# Mutating a nanobody against an Actinomycetes DUF2218 protein

The target is a DUF2218 domain-containing protein from Actinomycetes.

Target sequence: MTTVYGVIVTDRPERYAKQLAQHWAAKSTVTELEGGAVQIEMSPDAVTVLRPQPGELQVEASSAEFGDVVKRHLERFGTRDELALTWIGD

Starting nanobody, numbered sequentially along the chain: EVQLVESGGGVVQPGRSLRLSCAASGFPLSDGNLHWVRQAPGKGLEWIGNISPGGDTTYNPSLKSLVTISRDDSTNTLYLQMNSLRAEDTAIYYCARVGPKKGGRPGQIYWGKGTLVTVSS

Predicted complex (target, then binder):
């Protein structure tokens, strides 16, 4: 299992983290972490952690496949802000 | 122009500690998030952690007990302290920054050249 990491440059990182958590709330377990981070677990094999930071949202996903799902949702939510995720690495 | 230069790598014995440096120029470290990333031979990139403009740190959970990220704004230098090194920590270590996005395109990654750490008996 290969965790993937990415960054979305945005002035509204907390907004998009909350939006994804709300979007999946009925079918996931959402856990609030330190620093305003949120973990969203859809299943044991589909987990994402969203870490708001000044000027960026850091995105961790449990696999490349689930990472693509997370990326597509966040980019759709932020179409007006032209959100685009940069993967750190592969 | 933005430049990042890593240093401090070398050959160390298992169980030892090592501190890596990343000298930044072209921007103050306090202007953005800085990341440490590593790549072991034949492997993909692995994110180690991040330090925010305000100095808060976030780590890869699998590495959290082994690493500490810090920053010296007066010398514009980012640090990675690594403890209890093992053979699997052998990798090229990079510092990185993600720049501003342009017209819906992902932000550009700025990498250093990397510094090699070899953990060997």
């Amino acid at each position: 299992m290969t965790t993937v990491y990415g960054v979305i440059v945005t002035d509204r990182p907390e907004r998009y983290a909350k939006q994804l958590a709300q979007h999946w709330a009925a079918k996931s377990t959402v856990t609030e972490l330190e620093g305003g981070a949120v973990q969203i677990e859809m299943s044991p094999d589909a987990v994402t952690v969203l870490r708001p930071q000044p000027g960026e949202l850091q995105v961790e996903a449990s696999s490349a496949e689930f990472g693509d799902v997370v990326k597509r949702h966040l980019e759709r939510f932020g179409t007006r802000d032209e959100l685009a995720l940069t993967w750190i690495g592969d | 122009e933005v430049q990042l230069v890593e240093s401090g790598g070398g050959v160390v014995q298992p169980g030892r500690s090592l501190r890596l440096s990343c000298a930044a120029s072209g921007f103050p470290l306090s202007d953005g998030n800085l990341h440490w990333v590593r790549q072991a031979p034949g492997k993909g990139l692995e994110w180690i952690g991040n330090i925010s403009p305000g100095g808060d740190t976030t780590y890869n959970p699998s590495l959290k007990s082994l690493v500490t990220i810090s920053r010296d704004d007066s010398t514009n230098t980012l640090y990675l302290q690594m403890n209890s090194l093992r053979a699997e920590d052998t990798a090229i270590y990079y510092c990185a920054r993600v720049g501003p996005k342009k017209g819906g395109r992902p932000g550009q990654i700025y990498w250093g050249k990397g510094t090699l750490v070899t953990v060997s008996s």

All structures and binding outcomes here are computed predictions, not measurements.

## Round 1: L29I/P53I

If L29I/P53I is made, the binder is predicted to bind the target worse, so the starting sequence remains the working design. Binder position 29, in CDR1, has no lasting contact with either side chain. In CDR2, I53 rests against target P54 as the proline does, so the contacts leave the loss unexplained.

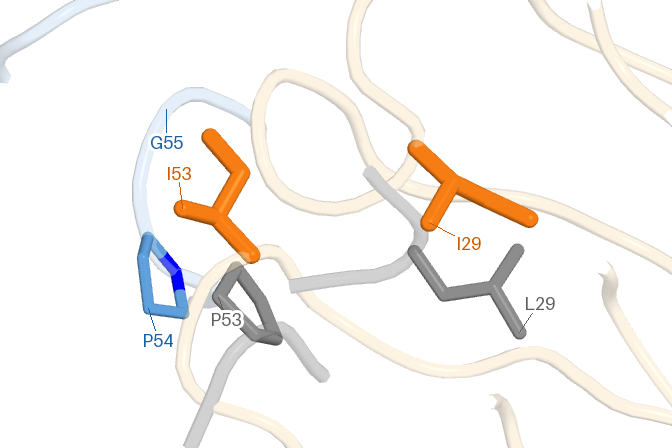
P53I and L29I are shown with target P54 and G55, with old side chains gray, new ones orange and target residues blue. The close-ups each come from a single predicted structure, whose polar contacts are dashed; some don't hold up in repeat predictions, and the text doesn't count them.

## Round 2: N50F/I109P

The N50F/I109P variant is expected to leave the binder less able to bind, and is discarded. In CDR2, phenylalanine cannot supply N50's hydrogen bond to target Q58 and lies against target Q53 and P54 instead, while binder P53 and T58 lose their contacts. The larger side chain may displace its neighbours. In CDR3, P109 keeps the contact with target T86.

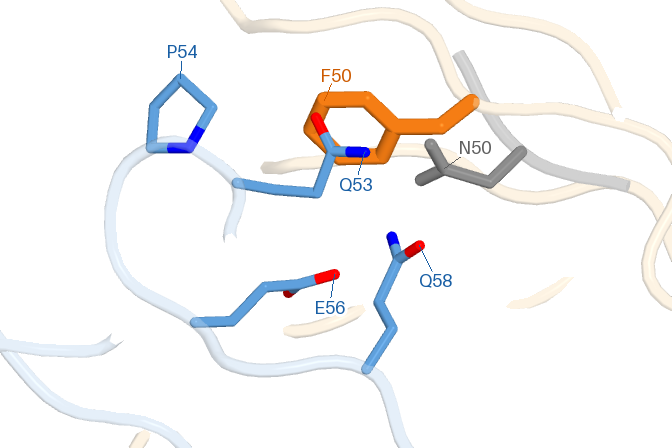
N50F is shown with target Q53, P54, E56 and Q58.

## Round 3: S52A/G103I/G107S

Should the binder carry S52A/G103I/G107S, its predicted affinity will fall, so the working design stands. Binder A52 sits closer to target P54, position 103 still grazes target E82, and position 107 keeps its backbone hydrogen bond to target T86. Elsewhere, binder P106 leaves target A84, but other contacts form, and no clear cause emerges.

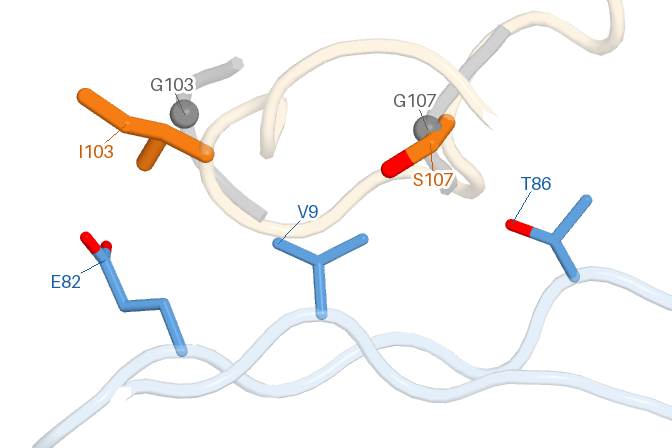
G107S and G103I are shown with target V9, E82 and T86.

## Round 4: G99K/G103D

With G99K/G103D, the binder is predicted to bind far worse, and the pair is dropped. Neither new CDR3 charge finds a partner: K99 only skims target V9, and D103 loses the glycine's faint contact with target E82. Glycine permits backbone conformations that other residues resist, so the loop may be strained.

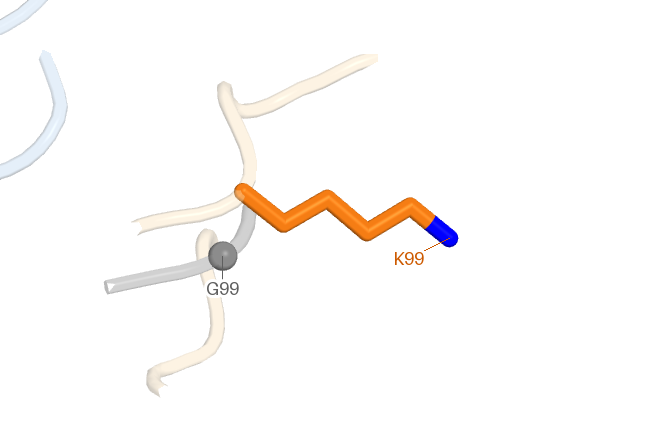
G99K is shown with no target residue near enough to draw.

## Round 5: N50K/P53I/G103R

The N50K/P53I/G103R variant is modelled as much less able to bind, and is set aside. It cannot be placed reliably on the target, so its contacts are unknown. The mutations alter the binder's hydrogen-bond partner for target Q58 and its contacts with target P54 and E82, and their effects cannot be separated.

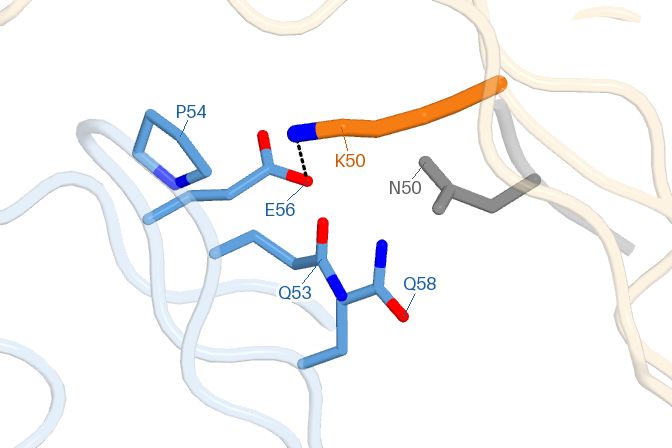
N50K is shown with target Q53, P54, E56 and Q58.

## Round 6: T58I/R105Q

Should the binder carry T58I/R105Q, its predicted affinity will rise, and this variant becomes the working design. Binder I58, in CDR2, keeps the contact with target R51 and may suit the hydrocarbon stem of that arginine better than threonine. Q105 gives up a marginal contact with target A84.

Binder P106 and G107 release target T86, while framework L45 reaches target I88 and framework W47 reaches target Q58 and G89. Contact thus appears to shift from CDR3 toward the framework, though neither mutation can be credited alone.

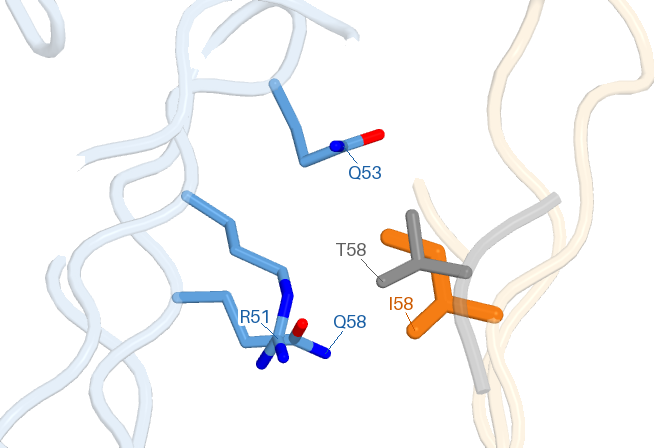
T58I is shown with target R51, Q53 and Q58.

## Round 7: S52R/G104E

If S52R/G104E is made, binding is predicted to be far worse, so neither mutation is kept. Binder S52 and G104 only brush target Q53 and E82, respectively, and the variant yields no dependable complex. Crowding by the arginine or repulsion between the glutamates is possible, but both are conjecture.

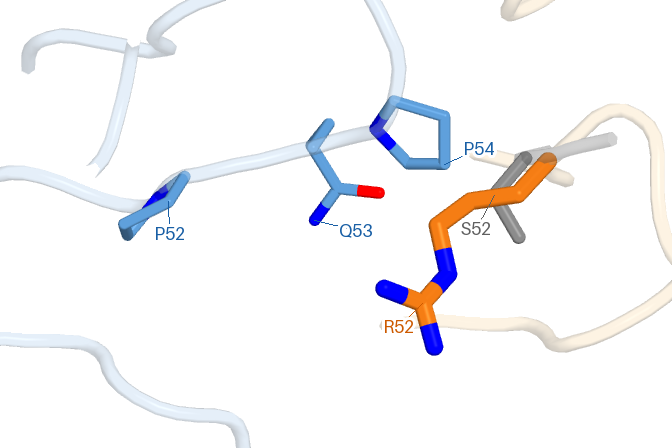
S52R is shown with target P52, Q53 and P54.

## Round 8: S52N/P53T/K101P

The S52N/P53T/K101P variant is expected to leave the binder better able to bind, and becomes the working design. Binder N52 settles against target Q53 and P54, whereas T53 eases away from P54. In CDR3, P101 retains contact with target V9 but forfeits the lysine's hydrogen bond to the backbone of target D81.

Binder I58 also reaches target Q53, and binder N60 moves its hydrogen bond from target D90 to Y5. Asparagine may fill the space better than serine, and proline may stiffen CDR3, but their shares are unknown.

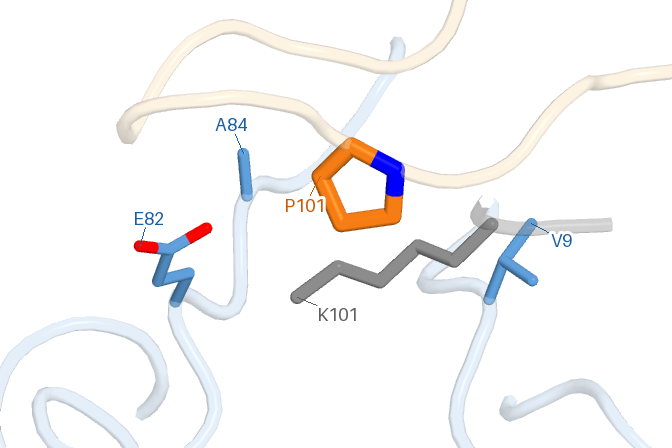
K101P is shown with target V9, E82 and A84, with the old binder overlaid on the new pose.

## Round 9: N33F/H35Y

Should the binder carry N33F/H35Y, its computed affinity will fall sharply, so the working design stays. No trustworthy bound structure emerges. In the working design, CDR1 residues N33 and H35 both hydrogen-bond to target E56, and N33 also bonds to the backbone of target P54. A phenylalanine side chain cannot do this, which may leave the target's carboxylate partly unsatisfied.

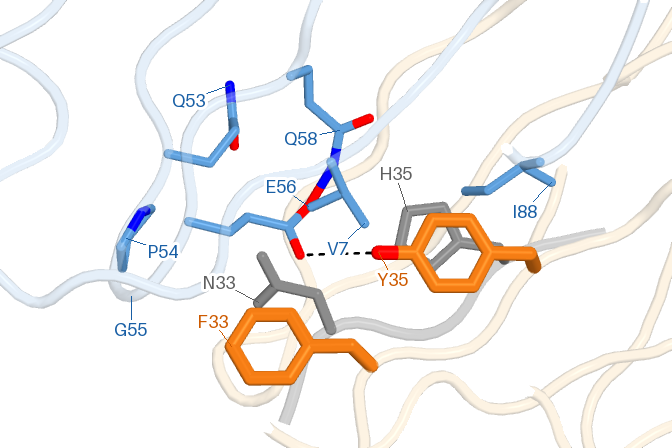
H35Y and N33F are shown with target residues including V7, P54, E56 and I88.

## Round 10: L29I/P100R/G103E

If L29I/P100R/G103E is made, the binder is predicted to bind about equally well, and the mutations are not carried forward. Binder R100 leans on target V9 and forms a salt bridge with D11, while the backbone of binder E103 bonds to target E82. I29 still makes no lasting contact, and binder P106 loses target T86. The new polar contacts may only repay the cost of shedding water.

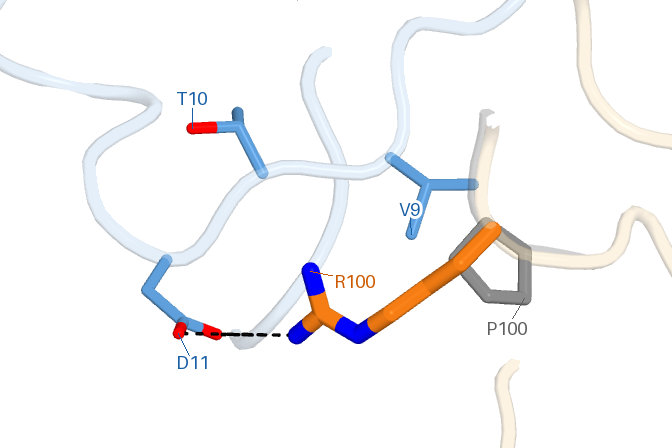
P100R is shown with target V9, T10 and D11.

## Round 11: V98T/P101Y

The V98T/P101Y variant is modelled as less able to bind, and is discarded. Binder V98 touches target V7, V9 and T86; threonine keeps only V7 and adds a hydrogen bond to target E56, while binder H35 loses its own. Y101 abandons target V9. The variant appears to trade away nonpolar contact merely to exchange one hydrogen bond for another.

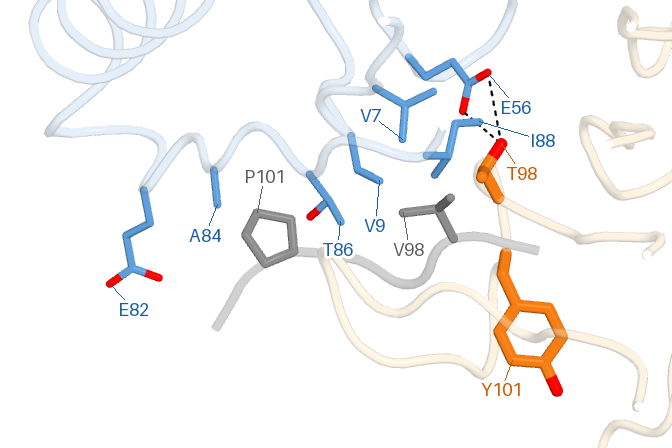
V98T and P101Y are shown with target residues including V7, V9, E56 and T86.

## Round 12: G32Y/K102G/Q108G

Should the binder carry G32Y/K102G/Q108G, its predicted affinity will rise, and all three mutations enter the working design. None of the old residues makes lasting contact, and of the new ones only G108 grazes the target, at V9.

Elsewhere, binder L45 regains target I88, N60 bonds to the backbone of target D90, and V98 meets target E56, although other contacts lapse. The effect is probably indirect, perhaps through altered loop conformations.

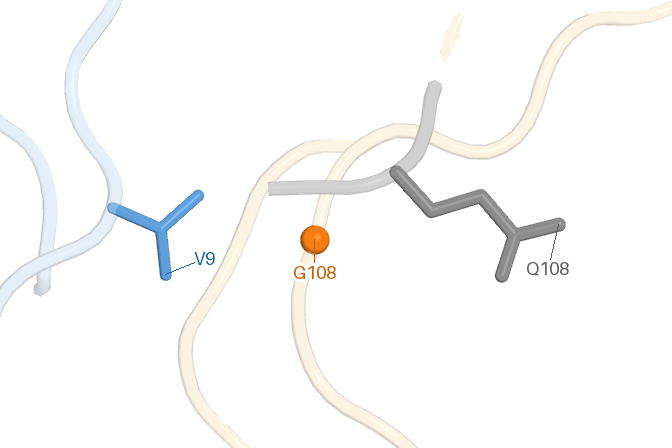
Q108G is shown with target V9, with the old binder overlaid on the new pose.

## Round 13: T53R/V98A/P100R

With T53R/V98A/P100R, the binder is predicted to bind far worse, and the set is dropped. Binder R53 gains a hydrogen bond to the backbone of target P54. However, the small A98 scarcely reaches the target, and R100 lacks the proline's fit against target V9 and G55. Binder W47 and N60 also lose their bonds to the backbone of target D90, and these losses plausibly outweigh the gains.

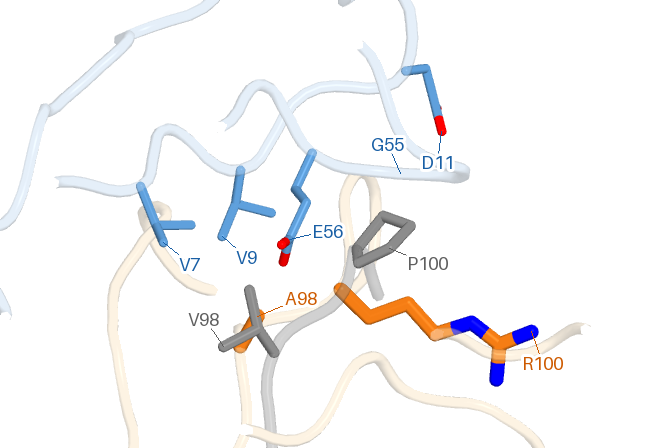
V98A and P100R are shown with target V7, V9, D11, G55 and E56.

## Round 14: T53S/G99E/P100F

The T53S/G99E/P100F variant is expected to be much less able to bind, and is not kept. Binder S53 and E99 remain marginal contacts, while F100 holds target V9 but not G55. Binder L45, W47 and N52 lose interactions with target I88, D90 and Q53, respectively, although others form. As in round 4, replacing G99 may distort CDR3.

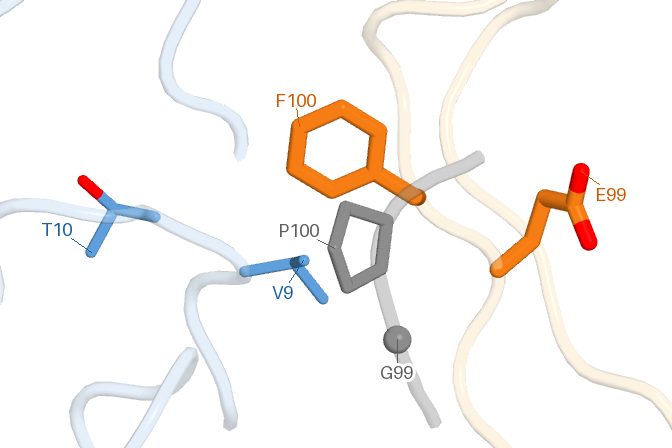
P100F and G99E are shown with target V9 and T10, with the old binder overlaid on the new pose.

## Round 15: H35I/I58S/G99F

Should the binder carry H35I/I58S/G99F, its modelled affinity will fall steeply, so the working design is unchanged. Without a reliable complex, only the old contacts offer clues. Isoleucine cannot reproduce H35's hydrogen bond to target E56, serine offers target R51 less nonpolar surface, and binder G99 is again replaced.

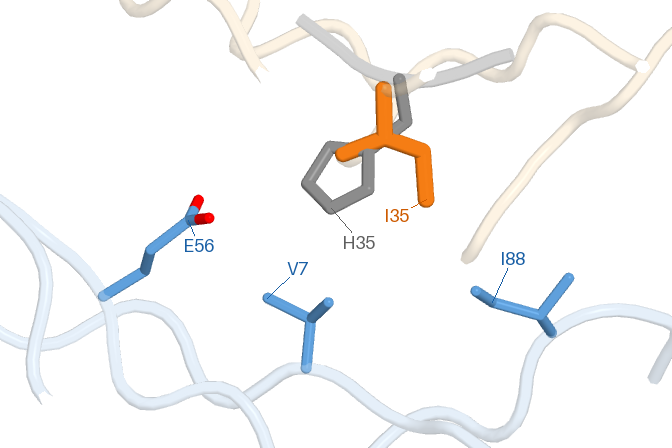
H35I is shown with target V7, E56 and I88.

## Round 16: H35Y/I58Q

If H35Y/I58Q is made, binding is predicted to be far worse, and the pair is rejected. Binder Y35 still bonds to target E56 and touches I88, adding V7, but glutamine at binder position 58 loosens the contact with target R51. Binder W47, N60 and V98 lose close contact with target Q58, Y5 and E56, respectively. The larger ring may wedge the surfaces apart, though the glutamine could also be responsible.

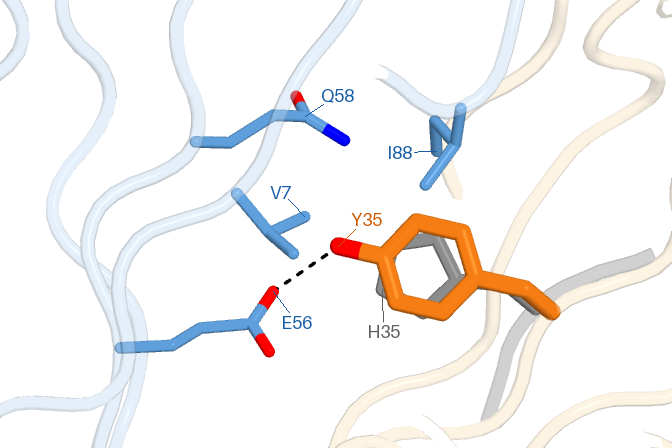
H35Y is shown with target V7, E56, Q58 and I88.

## Round 17: V98I/I109F

The V98I/I109F variant is predicted to be far less able to bind, and is set aside. Its placement on the target is uncertain. Binder V98 already lies against target E56, and I109 against target V7 and T86, so enlarging both may overfill the available space.

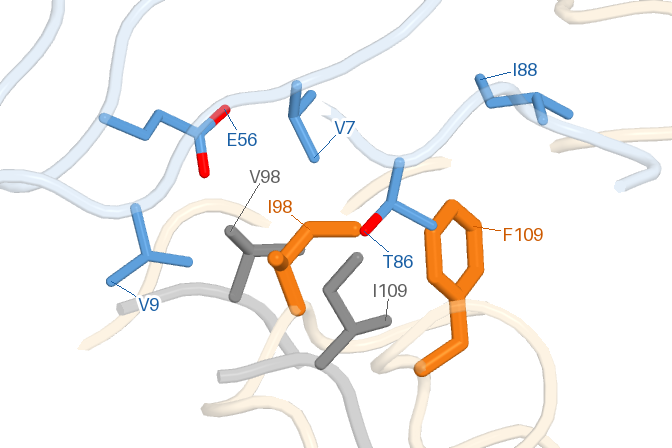
I109F and V98I are shown with target V7, V9, E56, T86 and I88.

## Round 18: H35Y/N50Q/P100H

Should the binder carry H35Y/N50Q/P100H, its predicted affinity will drop greatly, so the working design is retained. No credible bound arrangement is found. The mutations enlarge binder residues facing target E56 and I88, Q53 and Q58, and V9 and G55, respectively, making crowding a possible cause.

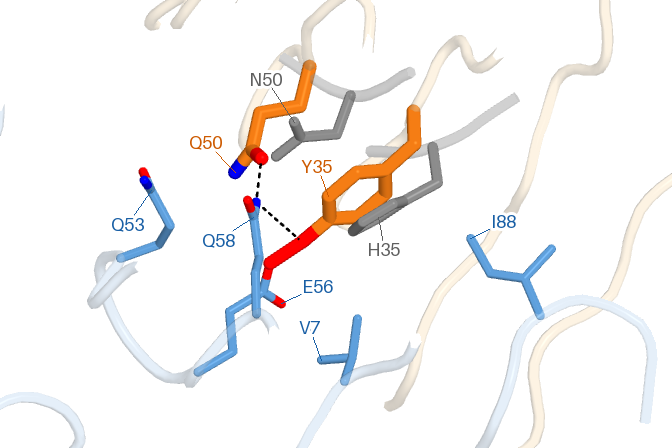
H35Y and N50Q are shown with target V7, Q53, E56, Q58 and I88.

## The final design: G32Y/S52N/P53T/T58I/K101P/K102G/R105Q/Q108G

The best design combines the mutations of rounds 6, 8 and 12. It is predicted to bind far better than the starting nanobody, and its interface is modelled with confidence.

Final sequence: EVQLVESGGGVVQPGRSLRLSCAASGFPLSDYNLHWVRQAPGKGLEWIGNINTGGDTIYNPSLKSLVTISRDDSTNTLYLQMNSLRAEDTAIYYCARVGPPGGGQPGGIYWGKGTLVTVSS

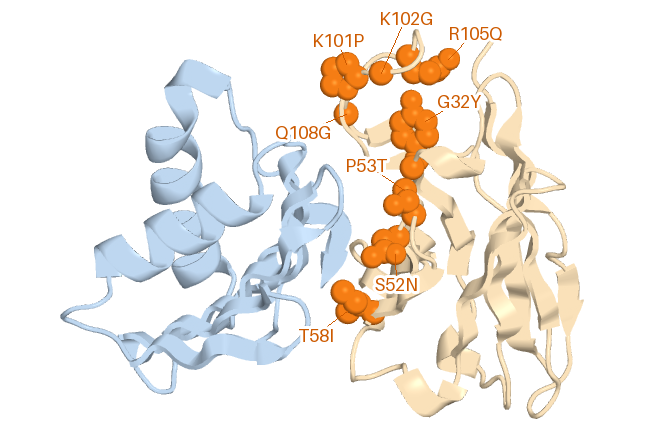
The whole final complex is shown with the target pale blue, the binder pale orange and side chains that differ from the start as orange spheres.

## What this target wants from a binder

The predictions favor compact polar side chains facing target Q53 to E56: binder N33 and H35 hydrogen-bond to E56, and binder N52 to Q53. Along the target's strands they favor nonpolar ones, with binder I58 against target R51, P100 against V9, and I109 against V7 and T86. Valine at binder position 98 fares better than variants carrying a smaller, larger or polar residue there.

The framework carries much of the interface. Binder L45, W47 and W111 cover target I88, W47 and N60 meet target Y5, and L45, W47 and N60 bond to the backbone of target D90. These positions are never mutated, so their importance is inferred from structure alone.

The predictions disfavor variants that replace binder H35 or G99, enlarge N50, or put phenylalanine at 33 or arginine at 52, although each is tested only alongside other mutations. An added salt bridge or hydrogen bond does not ensure better predicted binding. The favored designs preserve the central residues and adjust the loops around them.